Target, an anti-sigma factor antagonist from Actinomycetes (possibly a single domain): MSELTDPVIDPPGSLSIERADRSPAAVLALNGDLDLGTAPKLTAAVAETVAGKPPVLVLDLTGVDFLASAGLTVLLAACREAPEGTQVRIVASGRATLRPIQLTGLEQSLPLYRTLDEALAAE

Starting antibody Fv: VH: EVQLVQSGAEVKKPGSSVKVSCKASGYTFGYFDISWVRQAPGQGLEWMGEIITILGRAYYAQKFQGRVTITADESTSTAYMELSSLRSEDTAVYYCARAPYPGTWLDYWGQGTLVTVSS VL: NFMLTQPHSVSESPGKTVTISCTRSSGDIDDNLVQWYQQRPGSAPTTVIYRDSKRMSGVPDRFSGSIDSSSNSASLTISGLKTEDEADYYCQSFDISYREAVFGGGTKLTVL

Backbone model:
């Protein structure tokens, strides 16, 4: 317990991911920290979900309290590597998520929505 | 362990350029960003800019815009800072430092590179 | 850009408590997180406080950070001062409008 697995300042965060079906969308609701230690959990959840080829995948970051660059990398990968026929949408409205996205210059590259309802209503 | 190892000290003439390297090890290079901070003798810390390593996109403090270029080579896990049109007031220790994401804290720092600009 | 103003120097005796202030000149201190760095002579800076109040791993709990919205400032408090705490201390935040980091001018802590 005395060794660090990642030499970041913070102790490893936690992330929970809840899946909900909101036809035609599969929704992954994230709660907690999306960082180096938790990013693999999101990668696995996305891979499992897109295997079902949903027409829409929503990544709902409303419950994310901290979004690090490692998490942004996974979000980018999800958007760029989505299978044909699956559209990815990202819900980000709070300071903890929008600020890192804006500061990296990714707001033009990610399909962002302010609310889950907006993401679900989009075409 | 995380390490940021910088290139050695340099002595430069006014009007020339300097390029400092920062070799990262002990972590996945694309998961963190690199900032450059300098410190003139007896002075405080001054942020110069950063690179978003996974994108290769750099951002610069307005004071240095047009004179500084920050790049990264993911294949060698190395970031670079080049400062052109050197003046005596550019004499400083130049640090690279790692950030979990842009606009945040710097968690690990390189050892520093002294650049002396003299005629 | 806004400025972060720190006292030039502070001093206090071993065992006592010192507080170093960091006042933001315009806009709200709450707009961005504040960090604190320690720099001993001849060494690179090291991070002691990040995200306003969190301690870097290995930093003693006698170091604490806080935000005071009413005075538009951040503070680093070091209790139980030790001679090893003698160093320069810098606060740092980020100016969203100019998209750049801002450091305070630094505070020299002397432990007498």
């Amino acid at each position: 317990m005395s060794e660090l697995t990642d030499p970041v300042i913070d102790p490893p965060g936690s992330l929970s991911i809840e899946r909900a079906d909101r036809s035609p969308a599969a929704v992954l609701a994230l709660n907690g920290d999306l960082d180096l230690g938790t990013a693999p959990k999101l990668t696995a959840a996305v891979a499992e979900t897109v295997a079902g080829k949903p027409p829409v995948l929503v990544l709902d970051l409303t419950g994310v309290d901290f979004l690090a660059s490692a998490g942004l990398t996974v979000l980018l990968a999800a958007c760029r590597e989505a299978p044909e026929g699956t559209q990815v949408r990202i819900v980000a409205s709070g300071r903890a998520t929008l600020r890192p996205i804006q500061l990296t210059g990714l707001e033009q590259s990610l399909p962002l929505y302010r609310t889950l309802d907006e993401a679900l209503a989009a075409e | 362990e995380v390490q940021l190892v910088q290139s050695g000290a340099e002595v430069k003439k006014p009007g020339s350029s300097v390029k400092v390297s920062c070799k990262a090890s002990g972590y996945t290079f694309g998961y963190f960003d690199i900032s450059w901070v300098r410190q003139a003798p007896g002075q405080g810390l001054e942020w110069m800019g950063e690179i978003i390593t996974i994108l290769g996109r750099a951002y610069y403090a307005q004071k240095f815009q047009g004179r500084v270029t920050i790049t990264a080579d993911e294949s060698t896990s190395t970031a670079y800072m080049e400062l052109s049109s050197l003046r005596s007031e550019d004499t400083a220790v130049y640090y690279c430092a790692r950030a979990p994401y842009p606009g945040t804290w710097l968690d690990y720092w390189g050892q520093g590179t002294l650049v002396t600009v003299s005629s | 850009n806004f400025m972060l103003t720190q006292p030039h120097s502070v001093s206090e005796s071993p065992g006592k408590t010192v507080t170093i202030s960091c006042t933001r000149s315009s806009g709200d201190i709450d707009d961005n997180l504040v960090q604190w760095y320690q720099q001993r002579p001849g060494s690179a800076p090291t991070t002691v406080i990040y995200r306003d109040s969190k301690r870097m791993s290995g930093v003693p709990d006698r170091f604490s950070g806080s935000i005071d919205s009413s005075s538009n400032s951040a503070s680093l408090t070091i209790s139980g001062l030790k001679t090893e705490d003698e160093a320069d201390y810098y606060c740092q935040s980020f100016d969203i409008s100019y998209r750049e980091a801002v450091f305070g001018g630094g505070t020299k802590l002397t432990v007498l």

The site centred on the target's Phe66 to Thr73 stretch and the helical residues Leu103 and Thr104, with Arg95 and Arg99 adding positive charge nearby. Target Phe66 was contacted by VH Tyr101, VH Trp105 and VL Arg51, while target Leu103 lay against VH Pro102 and the CDR-L3 loop. Antibody residues are labelled VH or VL, and numbering runs sequentially along each chain. All structures and outcomes here came from prediction rather than measurement, and real binding may differ. Each variant was compared with the working design, meaning the best sequence up to that point.

VL F94W was predicted to impair binding. In CDR-L3, the phenylalanine had rested against target Leu103. With tryptophan the complex could not be modelled reliably, which suggests that there was little room for the larger ring.

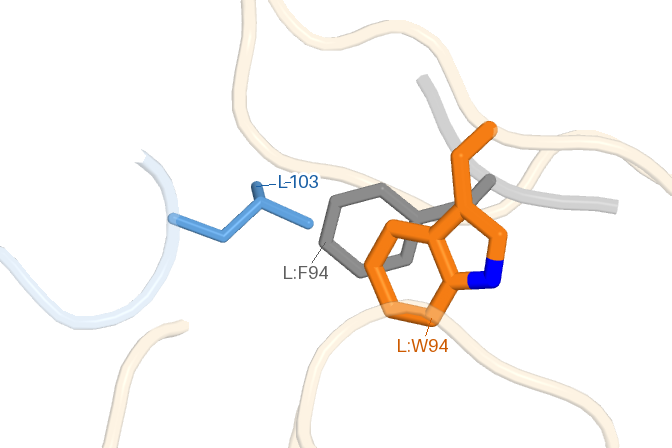
VL F94W beside target Leu103, with the old side chain in gray, the new one in orange and the target in blue. Here and below, any dashes link polar atoms that lie close in one sampled model; the discussion ignores those that don't recur across predictions.

VH P102L was disfavored by the calculation. This CDR-H3 proline had nestled against target Leu103 and Thr104, and the leucine variant gave no dependable binding geometry. Leucine is also nonpolar, but it lacks the ring that restrains the backbone and may have shaped the loop.

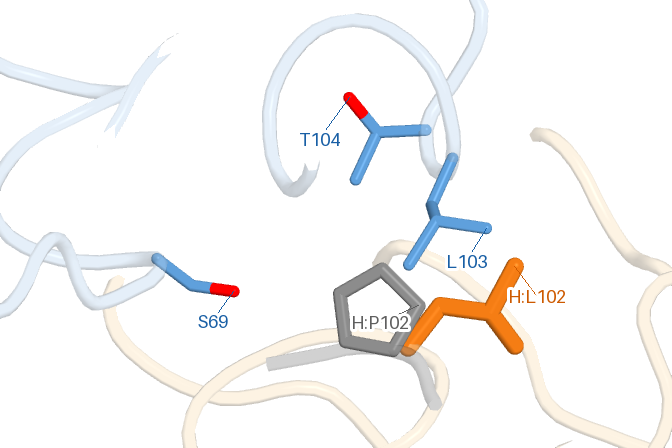
VH P102L with target Ser69, Leu103 and Thr104.

With VH L55I, the modelled interface improved greatly. Both side chains touched target Leu106 from CDR-H2, so the new contacts lay elsewhere: VH Tyr59 gained packing against target Thr104 and a hydrogen bond to the backbone of target Gly105, and VH Pro102 reached target Pro100. Isoleucine branches closer to the backbone than leucine, which may have settled the loop more snugly. The mutation entered the working design.

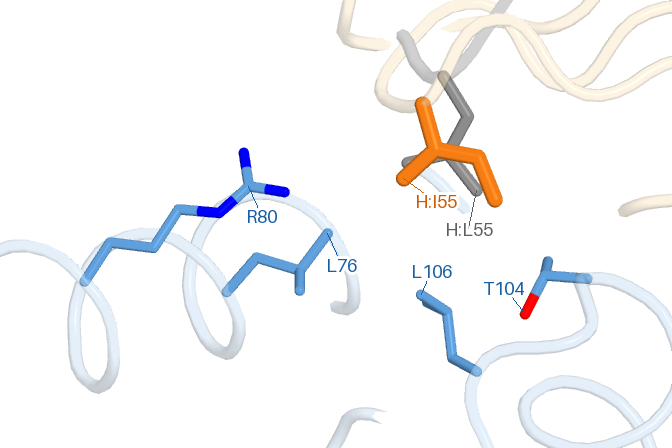
VH L55I with target Leu76, Arg80, Thr104 and Leu106.

Computed binding went down sharply with VH P102F. The proline had by then been in contact with target Pro100, Leu103 and Thr104, whereas the variant could not be placed with confidence. A phenyl ring probably suited neither the space nor the loop's shape.

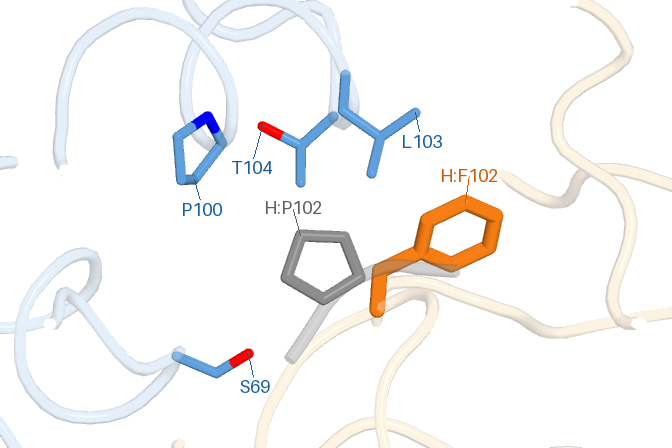
VH P102F with target Ser69, Pro100, Leu103 and Thr104.

VH G30N was predicted to be beneficial and was carried forward. Before and after, this CDR-H1 position formed a hydrogen bond to target Thr73 through its backbone, so the contacts did not explain the gain. One possibility is that replacing glycine made the loop less flexible.

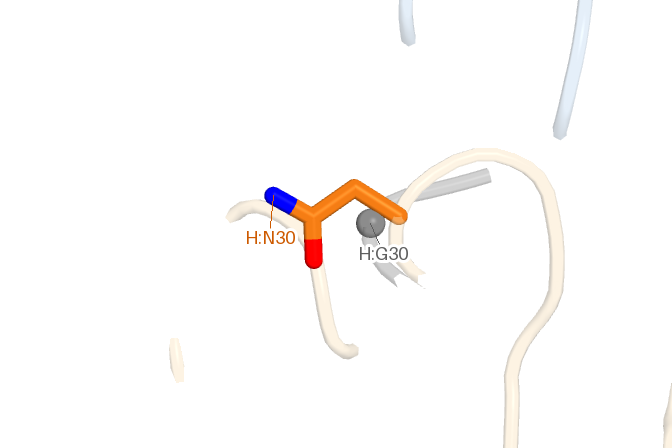
VH G30N, with no target residue close enough to be drawn.

The modelled interface deteriorated with VH D107K. The CDR-H3 aspartate had made no steady contact with the target, and lysine only grazed target Pro7, Ile9 and Asp10. The backbone of VL Asp30 gained a hydrogen bond to target Arg95, but VH Ile54 lost target Leu76 and VH Pro102 lost target Pro100. Reversing the charge apparently disturbed packing without earning a salt bridge.

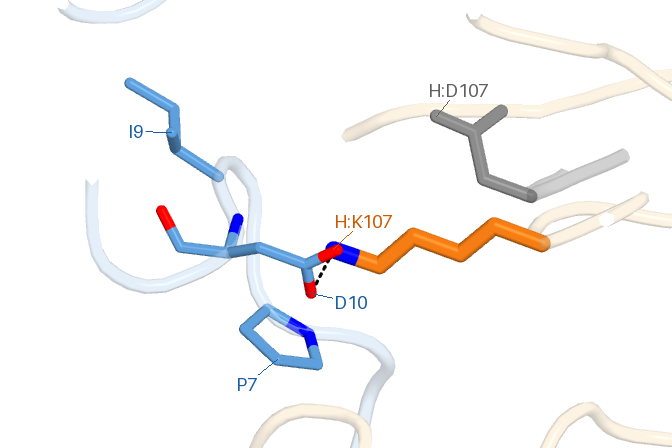
VH D107K with target Pro7, Ile9 and Asp10.

VH P102Q was predicted to be strongly deleterious. Where proline had fitted against target Pro100, Leu103 and Thr104, glutamine left the antibody's placement uncertain. A flexible polar side chain was presumably a poor substitute for a compact ring in these largely nonpolar surroundings.

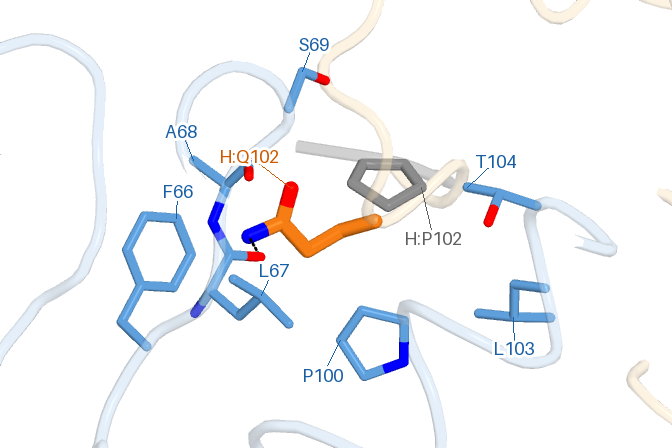
VH P102Q amid target residues including Phe66, Ser69, Pro100, Leu103 and Thr104.

The calculation heavily disfavored VH P102G. Glycine removed the ring that had met target Pro100, Leu103 and Thr104, and no reliable complex emerged. Because the smallest residue fared badly, as leucine, phenylalanine and glutamine had, excess bulk could not be the whole explanation. The position seemed to need proline's particular combination of shape and rigidity.

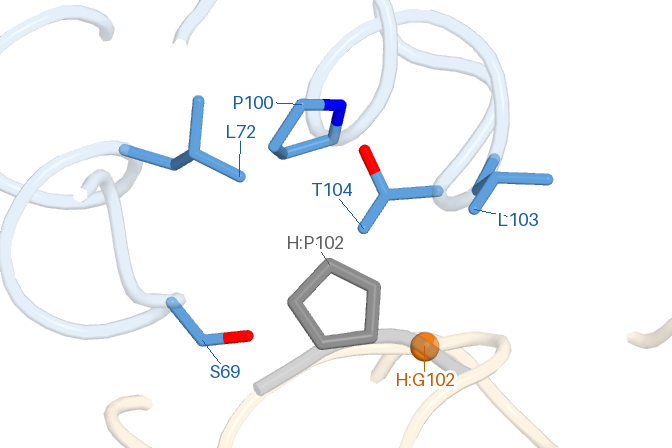
VH P102G with target Ser69, Leu72, Pro100, Leu103 and Thr104.

VL R99L was predicted to impair binding severely. This CDR-L3 arginine had both leaned on target Leu103 and formed a hydrogen bond to its backbone. The variant had no well-defined binding mode, perhaps because a leucine side chain can offer packing but no hydrogen bond.

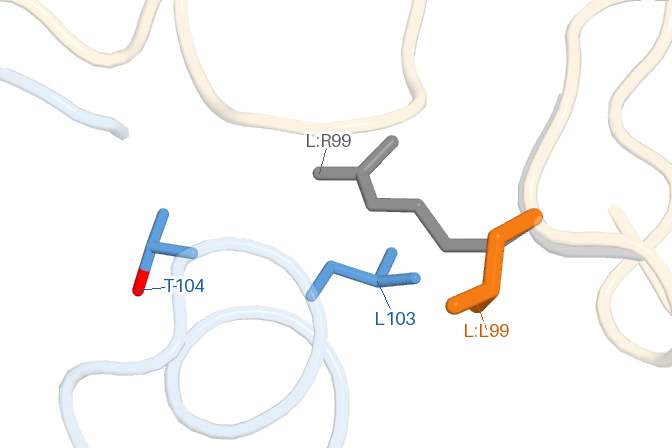
VL R99L, laid onto the earlier design's pose, with target Leu103 and Thr104.

With VL Y50R, the modelled interface deteriorated markedly. The framework tyrosine had lain against target Asp10 and hydrogen-bonded to it. Arginine kept the packing and formed a salt bridge, and the VL Asp30 backbone gained a hydrogen bond to target Arg95. However, VH Tyr59 lost its hold on target Thr104 and Gly105. An attractive local charge pair was apparently outweighed by losses elsewhere.

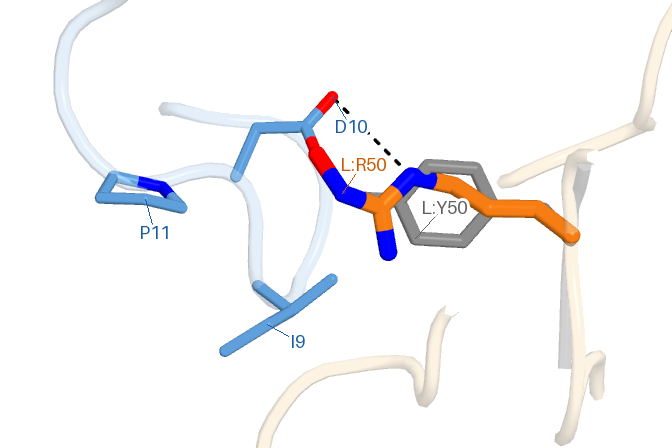
VL Y50R with target Ile9, Asp10 and Pro11.

VL R99Q sent computed binding steeply down. Glutamine still touched target Leu103 but lacked arginine's hydrogen bond to its backbone. VH Tyr59 also lost its packing on target Thr104 and its bond to target Gly105, and VL Asp31 lost its backbone bond to target Arg99. Polarity alone seemed insufficient without arginine's reach or charge.

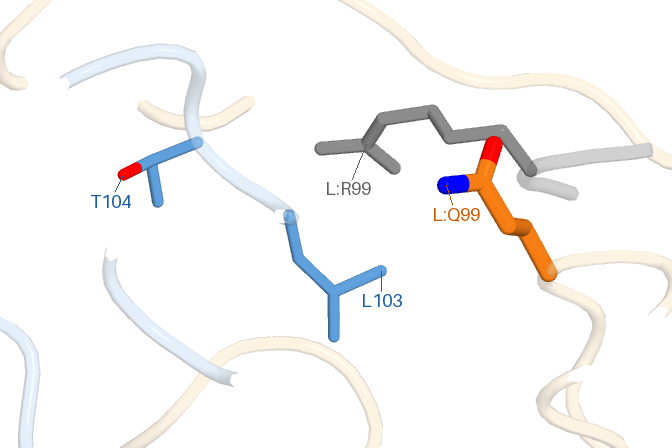
VL R99Q with target Leu103 and Thr104.

VL Y50I was predicted to be neutral, and the working design kept tyrosine. Isoleucine gave up the hydrogen bond to target Asp10 and only brushed that residue. The bond therefore seemed to contribute little, and the penalty for arginine here more likely came from what it introduced than from the loss of tyrosine.

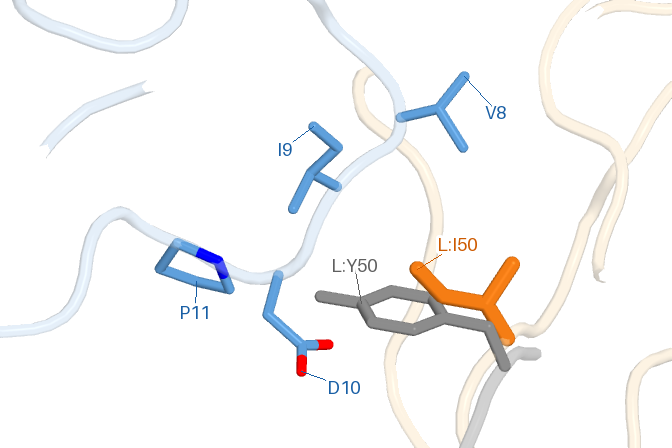
VL Y50I with target Val8, Ile9, Asp10 and Pro11.

VH R57L was strongly disfavored by the calculation. This CDR-H2 arginine had bonded to the backbone of target Gly105 in the starting design, but in the working design it made only glancing contact with target Thr104 and Gly105. With leucine, no trustworthy arrangement of the complex was found. Such light contacts did not account for so large an effect.

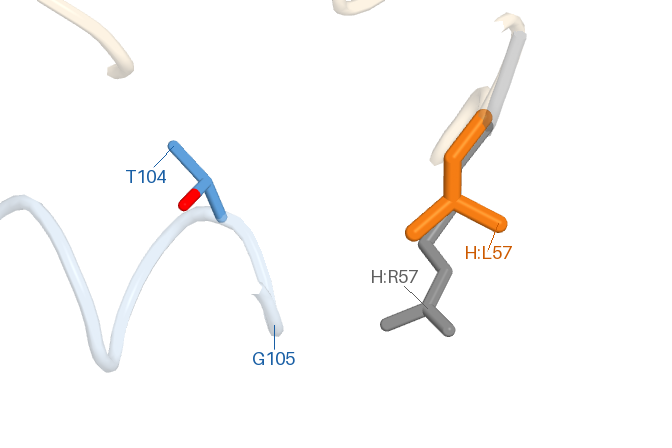
VH R57L with target Thr104 and Gly105.

Computed binding went up with VL I96D, which joined the working design. The CDR-L3 isoleucine had sat against target Leu103, whereas aspartate formed salt bridges with target Arg95 and Arg99. VL Asn32 gained a hydrogen bond to target Arg95 and VL Lys54 a salt bridge to target Asp10, although VL Asp31 lost its backbone bond to target Arg99. Complementing the two arginines appeared to be worth more than the nonpolar contact.

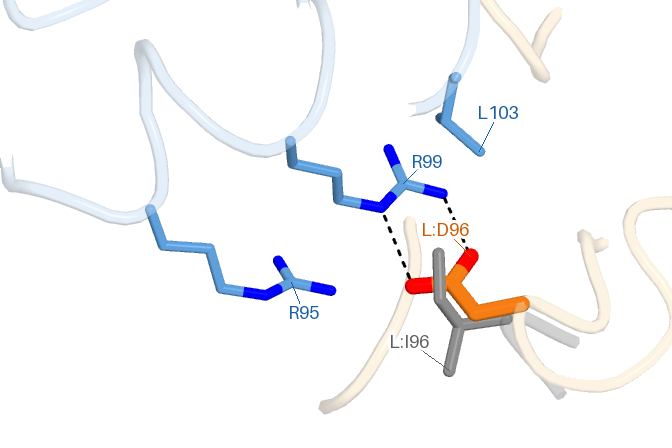
VL I96D with target Arg95, Arg99 and Leu103.

VL R51E was predicted to be highly deleterious. The CDR-L2 arginine had packed against target Phe66, which glutamate scarcely reached, and the antibody shifted on the target. VH Pro100 gained a backbone hydrogen bond to target Ser69 and VH Tyr101 met target Pro100, but VH Tyr59 lost target Thr104 and Gly105. The shorter, negative side chain was probably a poor partner for the aromatic ring.

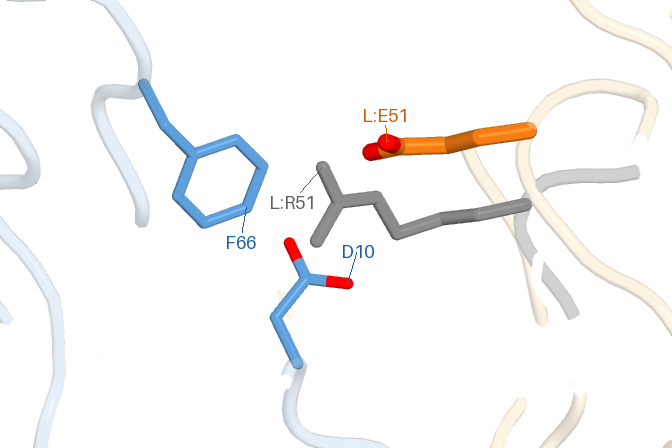
VL R51E with target Asp10 and Phe66.

The modelled interface deteriorated greatly with VL R99I. Arginine had supplied packing and a hydrogen bond at target Leu103, and without it the antibody could not be positioned reliably. Leucine, glutamine and isoleucine together pointed to a need for a long, positively charged hydrogen-bond donor here.

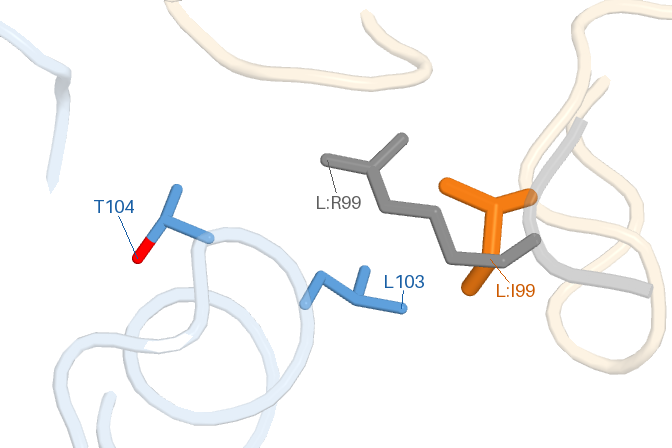
VL R99I with target Leu103 and Thr104.

VL D96Y was predicted to impair binding. Tyrosine exchanged the salt bridges to target Arg95 and Arg99 for packing against target Arg99 and Leu103. VL Asn32 lost its hydrogen bonds to both arginines, while VH Tyr101 gained contact with target Pro100. As with isoleucine, packing seemed a weaker option here than a negative charge.

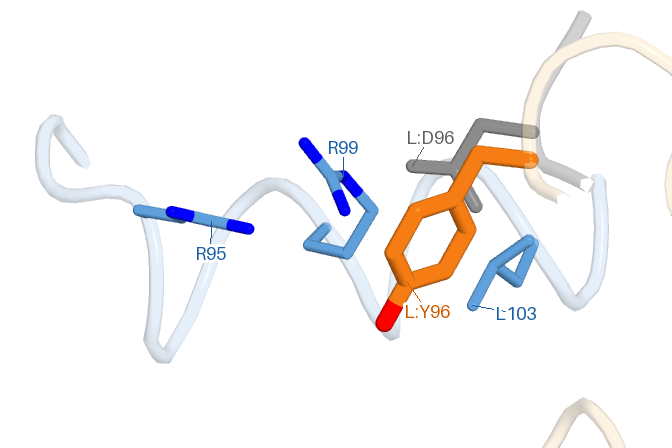
VL D96Y with target Arg95, Arg99 and Leu103.

The best design overall carried VH G30N, VH L55I and VL I96D, and the calculation favored it greatly over the start: VH: EVQLVQSGAEVKKPGSSVKVSCKASGYTFNYFDISWVRQAPGQGLEWMGEIITIIGRAYYAQKFQGRVTITADESTSTAYMELSSLRSEDTAVYYCARAPYPGTWLDYWGQGTLVTVSS VL: NFMLTQPHSVSESPGKTVTISCTRSSGDIDDNLVQWYQQRPGSAPTTVIYRDSKRMSGVPDRFSGSIDSSSNSASLTISGLKTEDEADYYCQSFDDSYREAVFGGGTKLTVL

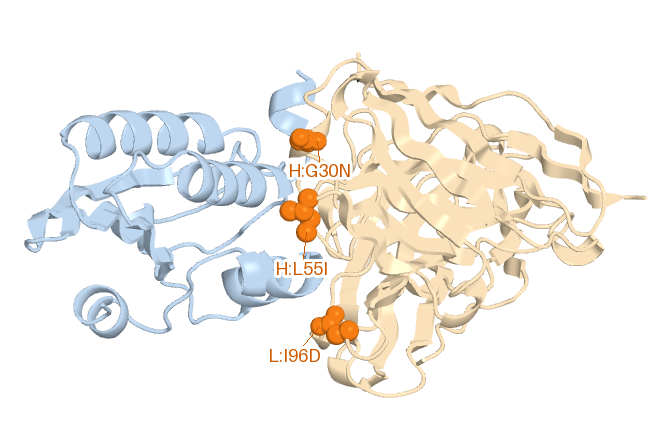
The final complex, with the target in pale blue, the antibody in pale orange and the side chains changed by VH G30N, VH L55I and VL I96D as orange spheres.

For this target, the predictions favored a binder that closely fitted the Leu103 to Leu106 stretch. That meant proline at VH 102, phenylalanine rather than tryptophan at VL 94, isoleucine rather than leucine at VH 55, and arginine at VL 99 to reach the target backbone. VH Tyr59 was never mutated, but its contacts with target Thr104 and Gly105 grew in a strongly favored variant and dwindled in several strongly disfavored ones. Around this core, the predictions preferred aspartate at VL 96 facing target Arg95 and Arg99, arginine at VL 51 against target Phe66 and, for less evident reasons, asparagine at VH 30 and arginine at VH 57.

The changes to avoid, by the same predictions, were replacing VH Pro102 or any of those three antibody arginines, trading the charge at VL 96 for packing, and placing a positive charge near target Asp10 from VH 107 or VL 50, although VL 50 tolerated an uncharged isoleucine.